Q: How does a binder cover a surface where greasy side chains lie close to acidic and basic ones? The target is a Campylobacterales DNA-binding protein whose gene clusters with a Type I restriction-modification system, and the binder is a nanobody.

Target sequence: MSKKNNFLIYQNEKGNIKIDVKFEDKTIWLNQTQICELFGKAKSTISEHIKAILEEEELDVSTIRNYRTVQTEGSREVARTIDHYNLDMIIAIGFRVRSSTGTKFRLN

Starting nanobody: QVQLVESGGGLVQAGGSLRLSCAASGFTSGLAAMAWFRRAPGKEREFVAAIIFNPEIIFYTDSVKGRFTISRDHAKNTVSLQMNSLRPEDTAVYYCAAWAPRRRAGGRIRESYWGQGTRVTVSA

This is the structural model for those sequences.
């Protein structure tokens, strides 16, 4: 069974993190929960970064797509439309998370 | 001014190895990430591997994990893709991509930059 949208994400200090991703239009797409897992941050923190990136016009709405996603709610599966963010947005979020002084090397 | 230059492609027999390199120049603000994509004949371009520089996070697509290794040299603006145990299905044009942090407001969104590609052919 071939799945181009599954890959393993490796982080040196925190071990391996496995995230199922969508691969479309030359890039990968993650939902907000997956981005939180990737960076080890709360949803509120990630939401604030996404909002700031869009308000400052660093990136625009082309970096966001809605996908139908099957989720389990109670004892049943429900299809919901959930926002996903492309590689450009993921990188922009990472740069903002990196800019806090207690974590990692800053870019000049 | 801004340039991505791929090298290292070629013809190799199945089971062989190649090392691709991508040199980035003209980026005054530095780079946030670099990646490799590939386009096989008759197929859409697909993601292969990426490295985000700070924090350092590396992604691979499933089909290349364990066989390909993306690495960054100490210059920060060059990445390599070591491709081992090559298979005919790895035959593609391999493209380097790069992302730079935005430096100016005024409606310009940070662009992803792409190289011209380097051809890899894996014969049975």
């Amino acid at each position: 069974m071939s799945k181009k949208n599954n890959f393993l994400i490796y982080q040196n200090e925190k071990g391996n993190i496995k995230i199922d991703v969508k691969f479309e239009d030359k890039t990968i797409w993650l939902n907000q929960t997956q981005i939180c897992e990737l960076f080890g941050k709360a949803k509120s923190t990630i939401s604030e970064h996404i909002k700031a990136i869009l308000e400052e016009e660093e990136l625009d709405v082309s970096t966001i797509r809605n996908y139908r996603t099957v989720q389990t709610e109670g004892s049943r599966e429900v299809a919901r439309t959930i926002d996903h963010y492309n590689l450009d947005m993921i990188i922009a979020i990472g740069f903002r998370v990196r800019s806090s002084t207690g974590t990692k090397f800053r870019l000049n | 001014q801004v340039q991505l230059v791929e090298s290292g492609g070629g013809l190799v027999q199945a089971g062989g190895s190649l090392r691709l390199s991508c040199a980035a120049s003209g980026f005054t603000s530095g780079l946030a990430a670099m990646a490799w994509f590939r386009r096989a004949p008759g197929k859409e371009r697909e993601f292969v591997a990426a490295i985000i520089f700070n924090p350092e996070i590396i992604f691979y697509t499933d089909s290349v994990k364990g066989r390909f290794t993306i690495s960054r040299d100490h210059a920060k603006n060059t990445v390599s893709l070591q491709m081992n145990s090559l298979r005919p299905e790895d035959t593609a044009v391999y493209y380097c991509a790069a992302w730079a942090p935005r430096r100016r407001a005024g409606g310009r969104i940070r662009e992803s930059y792409w190289g011209q590609g380097t051809r890899v052919t894996v014969s049975a």

A: It has to bury the nonpolar groups while leaving each charge with water or a partner. All the structures and binding effects here are predictions, not measurements, and may be mistaken. Residues are numbered sequentially along each chain, without an antibody numbering scheme.

Q: The first design is A33→L/I52→K/R102→N. What happens?

A: Binder A33 in CDR1 and I52 in CDR2 both rest on target I91, while R102 in CDR3 has no lasting partner. The design is computed to be strongly unfavorable, and the start remains the parent, the best design so far. No reliable pose emerges. Crowding by leucine or burial of lysine's charge could be responsible, but their effects cannot be separated.

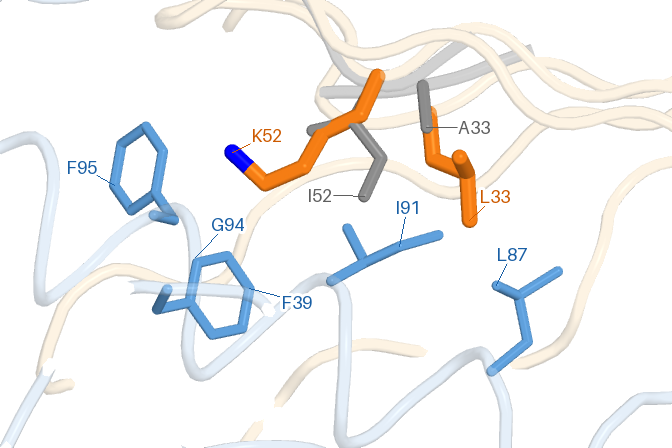
I52→K and A33→L are overlaid on the parent's pose near target F39, I91 and F95, with old side chains gray, new ones orange and target residues blue. Dashes in these pictures mark polar contacts in a single prediction; the description keeps to bonds found in a majority of the models.

Q: What about P101→F alone?

A: This CDR3 proline lies against target F95. The substitution is computed to be neutral and is not kept. Phenylalanine also meets F95, while binder I109 loses its packing with target E58, so the larger ring seems to bring no net gain in this setting.

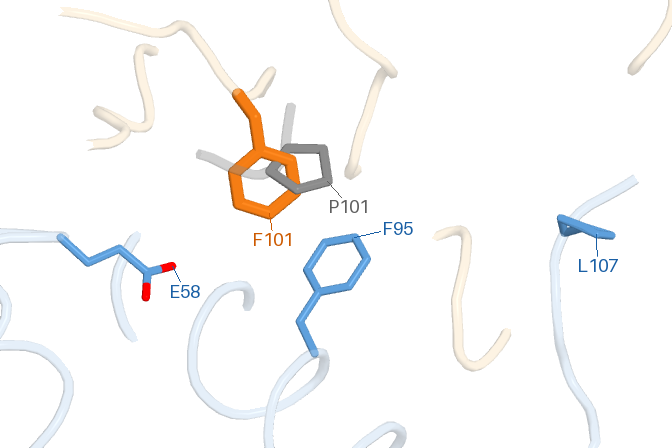
P101→F is shown with target E58, F95 and L107.

Q: How does I57→N/I58→L/R103→K fare?

A: In CDR2, I57 sits against target L38 and F39, and I58 grazes target I9 and Y10. R103 in CDR3 only brushes target N108. This combination is computed to be unfavorable, so the parent stays. Its placement is uncertain, though a polar amide would plausibly suit the L38 and F39 patch less well than isoleucine.

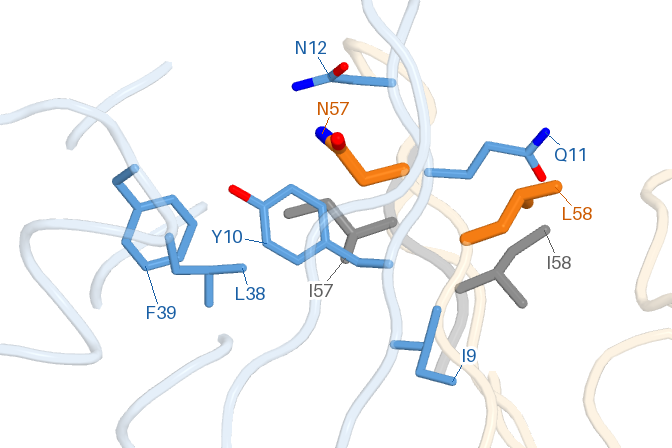
I57→N and I58→L appear with target I9, Y10, L38 and F39.

Q: And F53→W/P55→G/R110→L?

A: F53 and P55 in CDR2 have no steady partners, and R110 in CDR3 touches target A92. The design is computed to be favorable and becomes the parent. In a shifted pose, L110 contacts target I91, A92 and F95, and its backbone hydrogen-bonds to target E58. W53 reaches target F39, G94 and R98, G55 skims target Q11, and binder R104 hydrogen-bonds to the backbone of target E56. Leucine looks well matched to the nonpolar helix face, but the gain belongs to the three substitutions together.

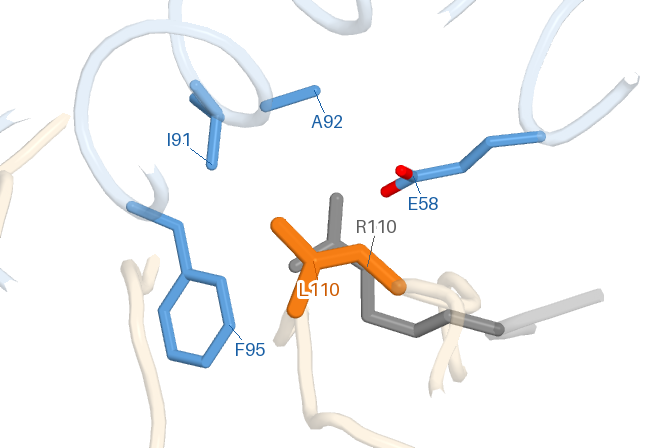
R110→L is shown near target E58, I91, A92 and F95, with the old binder overlaid on the new pose.

Q: What does P101→F do in this parent?

A: The proline again lies on target F95. Here the substitution is computed to be favorable, and it is carried forward. The pose moves, and F101 spans target E58 and F95. Binder R108 gains a salt bridge to E58, although it also nears the like charge of target R96. Binder E46 trades target K26 for F23, binder F47 loses a backbone hydrogen bond to K26, and W53 leaves target F39. The ring's value apparently depends on the residues around it.

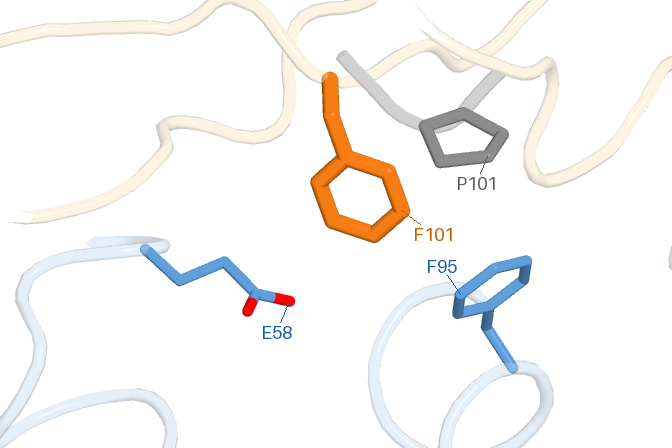
P101→F is drawn with target E58 and F95.

Q: What comes of F101→L/I109→V?

A: F101 covers target E58 and F95, whereas I109 in CDR3 hardly reaches target E57 and E58. The pair is computed to be strongly unfavorable and is dropped. L101 keeps E58 but loses F95, and binder F37, F47 and F59 all come away from target L87. Removing the ring may loosen distant packing, though valine could contribute.

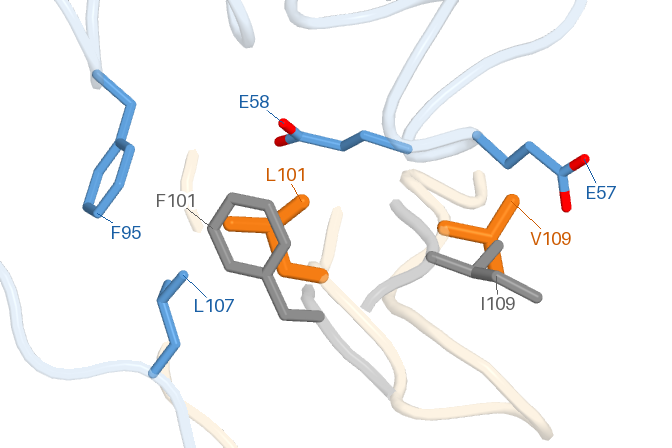
F101→L and I109→V appear beside target E57, E58 and F95.

Q: And F101→M by itself?

A: This replaces the same ring on target E58 and F95. It is computed to be strongly unfavorable, so F101 stays. The pose shifts, methionine retains only F95, and binder F37 loses target L87, although W53 gains target G94, F95 and R98. Hydrophobicity alone seems insufficient here, and a flat, rigid ring may hold both partners better than a flexible chain.

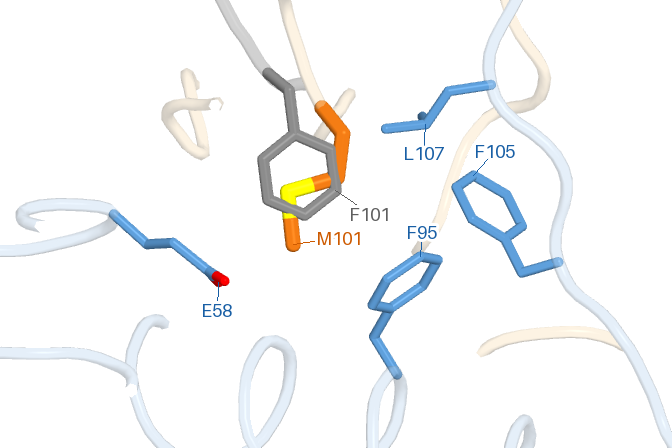
F101→M is shown with target E58, F95, F105 and L107.

Q: What is the effect of I58→T/L110→P?

A: Binder I58 just brushes target Y10. L110 nestles against target L59, I91 and A92 and shares a backbone hydrogen bond with target E58. Computed to be strongly unfavorable, the design is set aside. T58 makes only glancing contacts, P110 keeps just A92, and binder F47 and F59 lose target L87. Proline has less reach and no backbone NH to donate, which makes it the likelier cause.

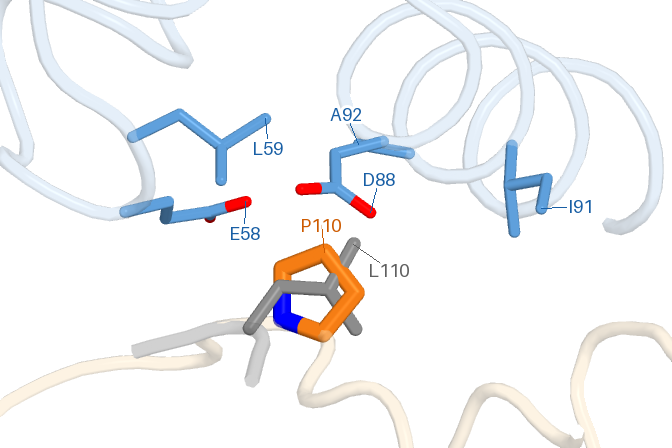
L110→P is drawn among target E58, L59, I91 and A92.

Q: How about I58→E/I109→F?

A: Both binder isoleucines are peripheral, I58 near target Y10 and I109 near target E57 and E58. The result is computed to be about even, and the parent stands. The new glutamate grazes target I9 and Y10, and F109 leans on target E58. These edge positions seem to have room for different chemistry.

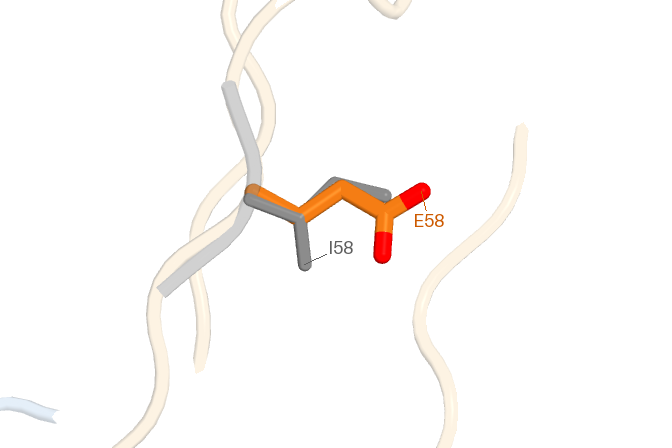
I58→E is shown with no target residue near enough to draw.

Q: What happens with F59→H/S112→D?

A: F59 in CDR2 contacts target L8, L38 and L87, while S112 in CDR3 has no regular contact. The pair is computed to be strongly unfavorable and is not retained. There is no dependable pose to inspect. Polar histidine probably fits a cluster of leucines poorly, but an effect of the aspartate cannot be excluded.

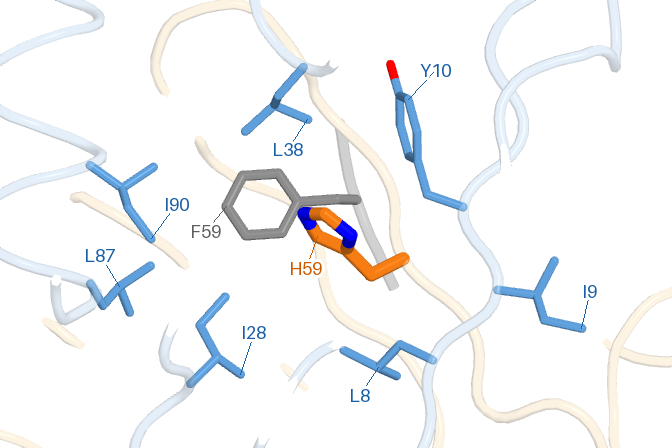
F59→H appears with target L8, L38 and L87.

Q: And with I58→L/R108→I/L110→D?

A: Binder I58 skims target Y10, R108 forms a salt bridge with target E58, and L110 covers target L59, I91 and A92. This design is computed to be strongly unfavorable, leaving the parent in place. It cannot be positioned with confidence. Isoleucine cannot make the salt bridge, and aspartate would bring a negative charge to a greasy patch beside E58, so either could be costly.

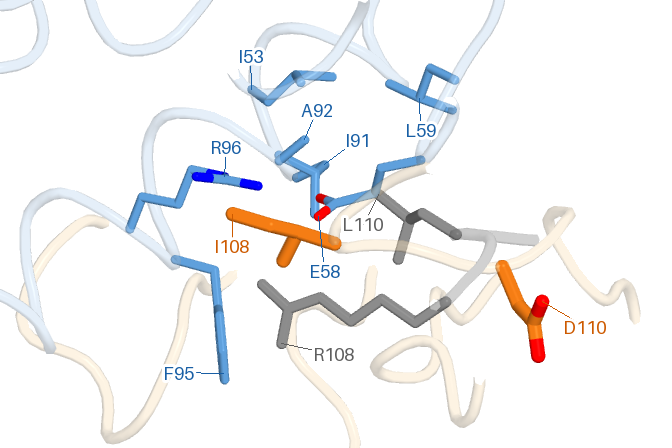
R108→I and L110→D are overlaid on the parent's pose near target E58, L59, I91, A92 and R96.

Q: What does A32→L/N54→Y do?

A: A32 in CDR1 and N54 in CDR2 both touch target F95. The change is computed to be neutral and is not adopted. Both replacements keep F95, with L32 adding target I91 and Y54 adding target R98, but binder F59 loses target L87. The gains and the loss may cancel.

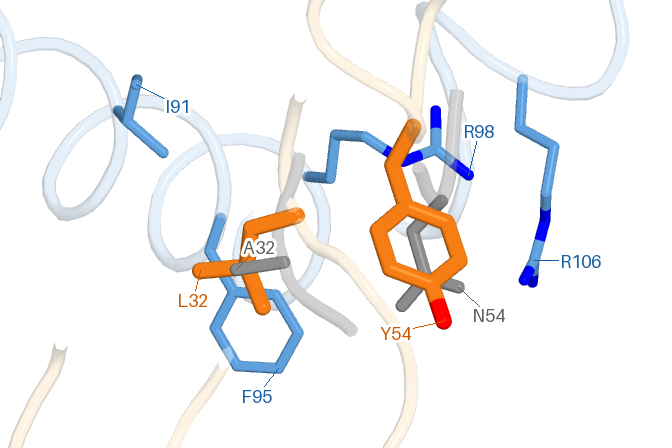
N54→Y and A32→L are shown with target I91, F95 and R98.

Q: How does W53→F/G55→E turn out?

A: Neither CDR2 residue has a steady partner in the parent. The design is computed to be favorable and becomes the new parent. F53, the starting residue restored, has no stable contact either, but E55 lies against target R98 and S99. Binder N54 gains a hydrogen bond to the backbone of target V97, and binder T61 takes over from E46 on target F23. Glutamate may complement the positive R98, although no salt bridge is modelled and neither substitution is isolated.

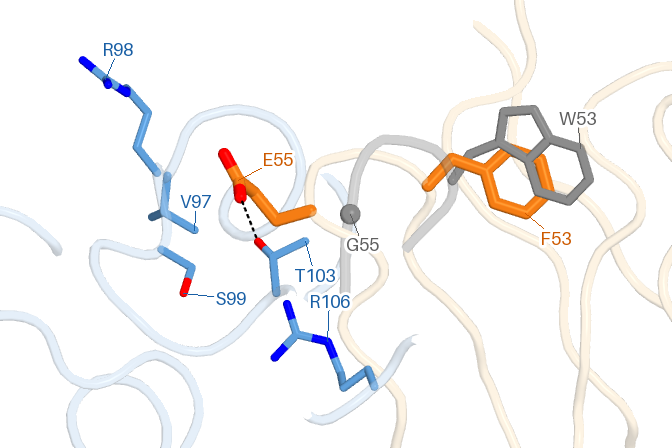
G55→E and W53→F appear near target V97, R98 and S99.

Q: What about E56→D on the binder?

A: This CDR2 glutamate scarcely reaches target L107. Shortening it is computed to make little difference, and the parent is unchanged. Aspartate brushes target F105 instead, which suggests that the length of this acid matters little.

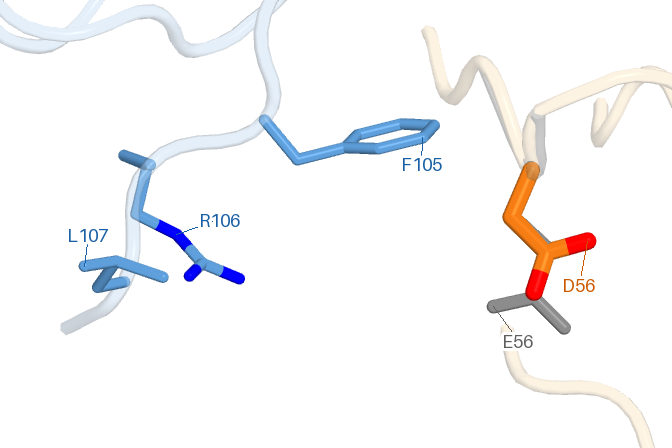
E56→D is drawn with target F105, R106 and L107.

Q: And E55→P/F101→L?

A: E55 rests on target R98 and S99, and F101 on target E58 and F95. Together the substitutions are computed to be strongly unfavorable, and neither is kept. P55 retains only R98, binder I52 loses target F39 and G94, and N54 loses its hydrogen bond to the backbone of target F95. L101 keeps both partners, so its contacts do not explain the result. Disturbed CDR2 packing and a poorer fit without the ring may both contribute.

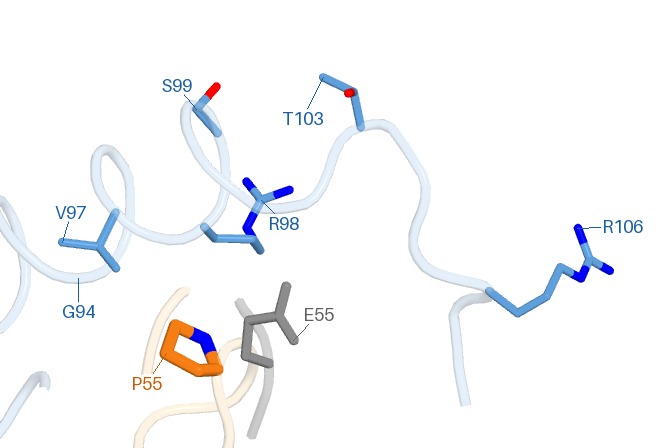
E55→P is shown beside target G94, V97, R98 and S99.

Q: What does A32→T change?

A: Binder A32 sits against target F95. The substitution is computed to be neutral, so alanine stays. Threonine makes the same contact, suggesting space for a somewhat larger side chain but little reward for it.

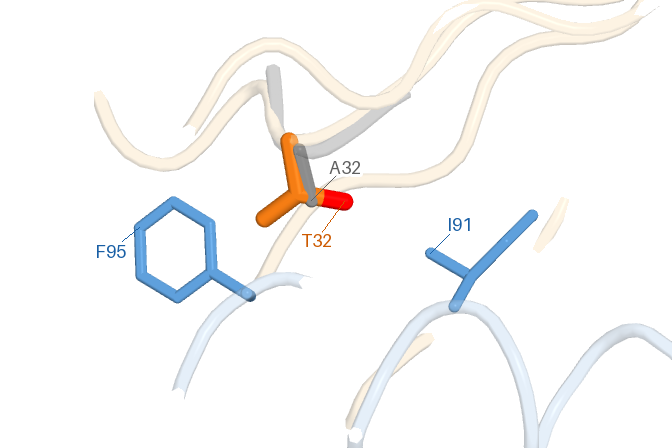
A32→T appears with target I91 and F95.

Q: Which design is best overall?

A: It is the parent formed by W53→F/G55→E, which differs from the start by P55→E/P101→F/R110→L. It is computed to be far more favorable than the start, with moderate confidence in the modelled interface.

Its sequence: QVQLVESGGGLVQAGGSLRLSCAASGFTSGLAAMAWFRRAPGKEREFVAAIIFNEEIIFYTDSVKGRFTISRDHAKNTVSLQMNSLRPEDTAVYYCAAWAFRRRAGGRILESYWGQGTRVTVSA

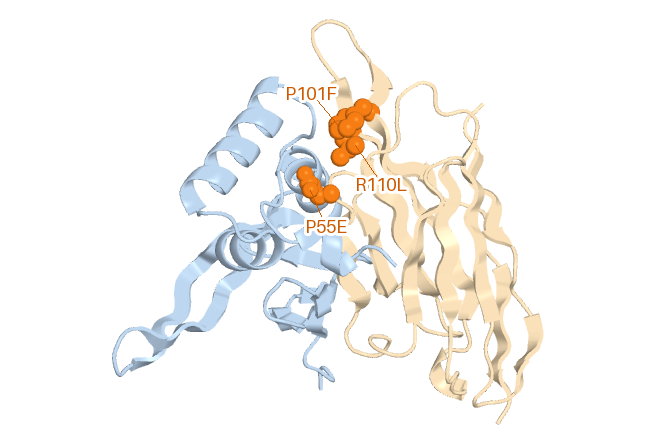
The whole final complex is shown with the target pale blue, the binder pale orange and side chains that differ from the start as orange spheres.

Q: What does this target want from a binder?

A: The predictions favor a broad nonpolar core. Binder A33, I52, W99 and L110 surround target I91, binder F37, F47 and F59 cover target L87, and binder I57 meets target F39. In CDR3 they favor an aromatic ring at 101 across target E58 and F95, a benefit seen only once the set of substitutions including L110 is in place.

Polar contacts ring this core. Binder R104 and R108 pair with target E57 and E58, binder D62 pairs with target K18, and W99 hydrogen-bonds to target D88. Binder N54, Y60, D62 and L110 hydrogen-bond to the target backbone, and E55 lies beside target R98.

Binder positions 32, 56, 58 and 109 tolerate some substitutions without a predicted gain. The predictions argue against replacing the ring at 101 with an aliphatic chain. Less directly, since these substitutions come in combinations, they also argue against proline or aspartate at 110 and polar or charged side chains at 52, 57 and 59.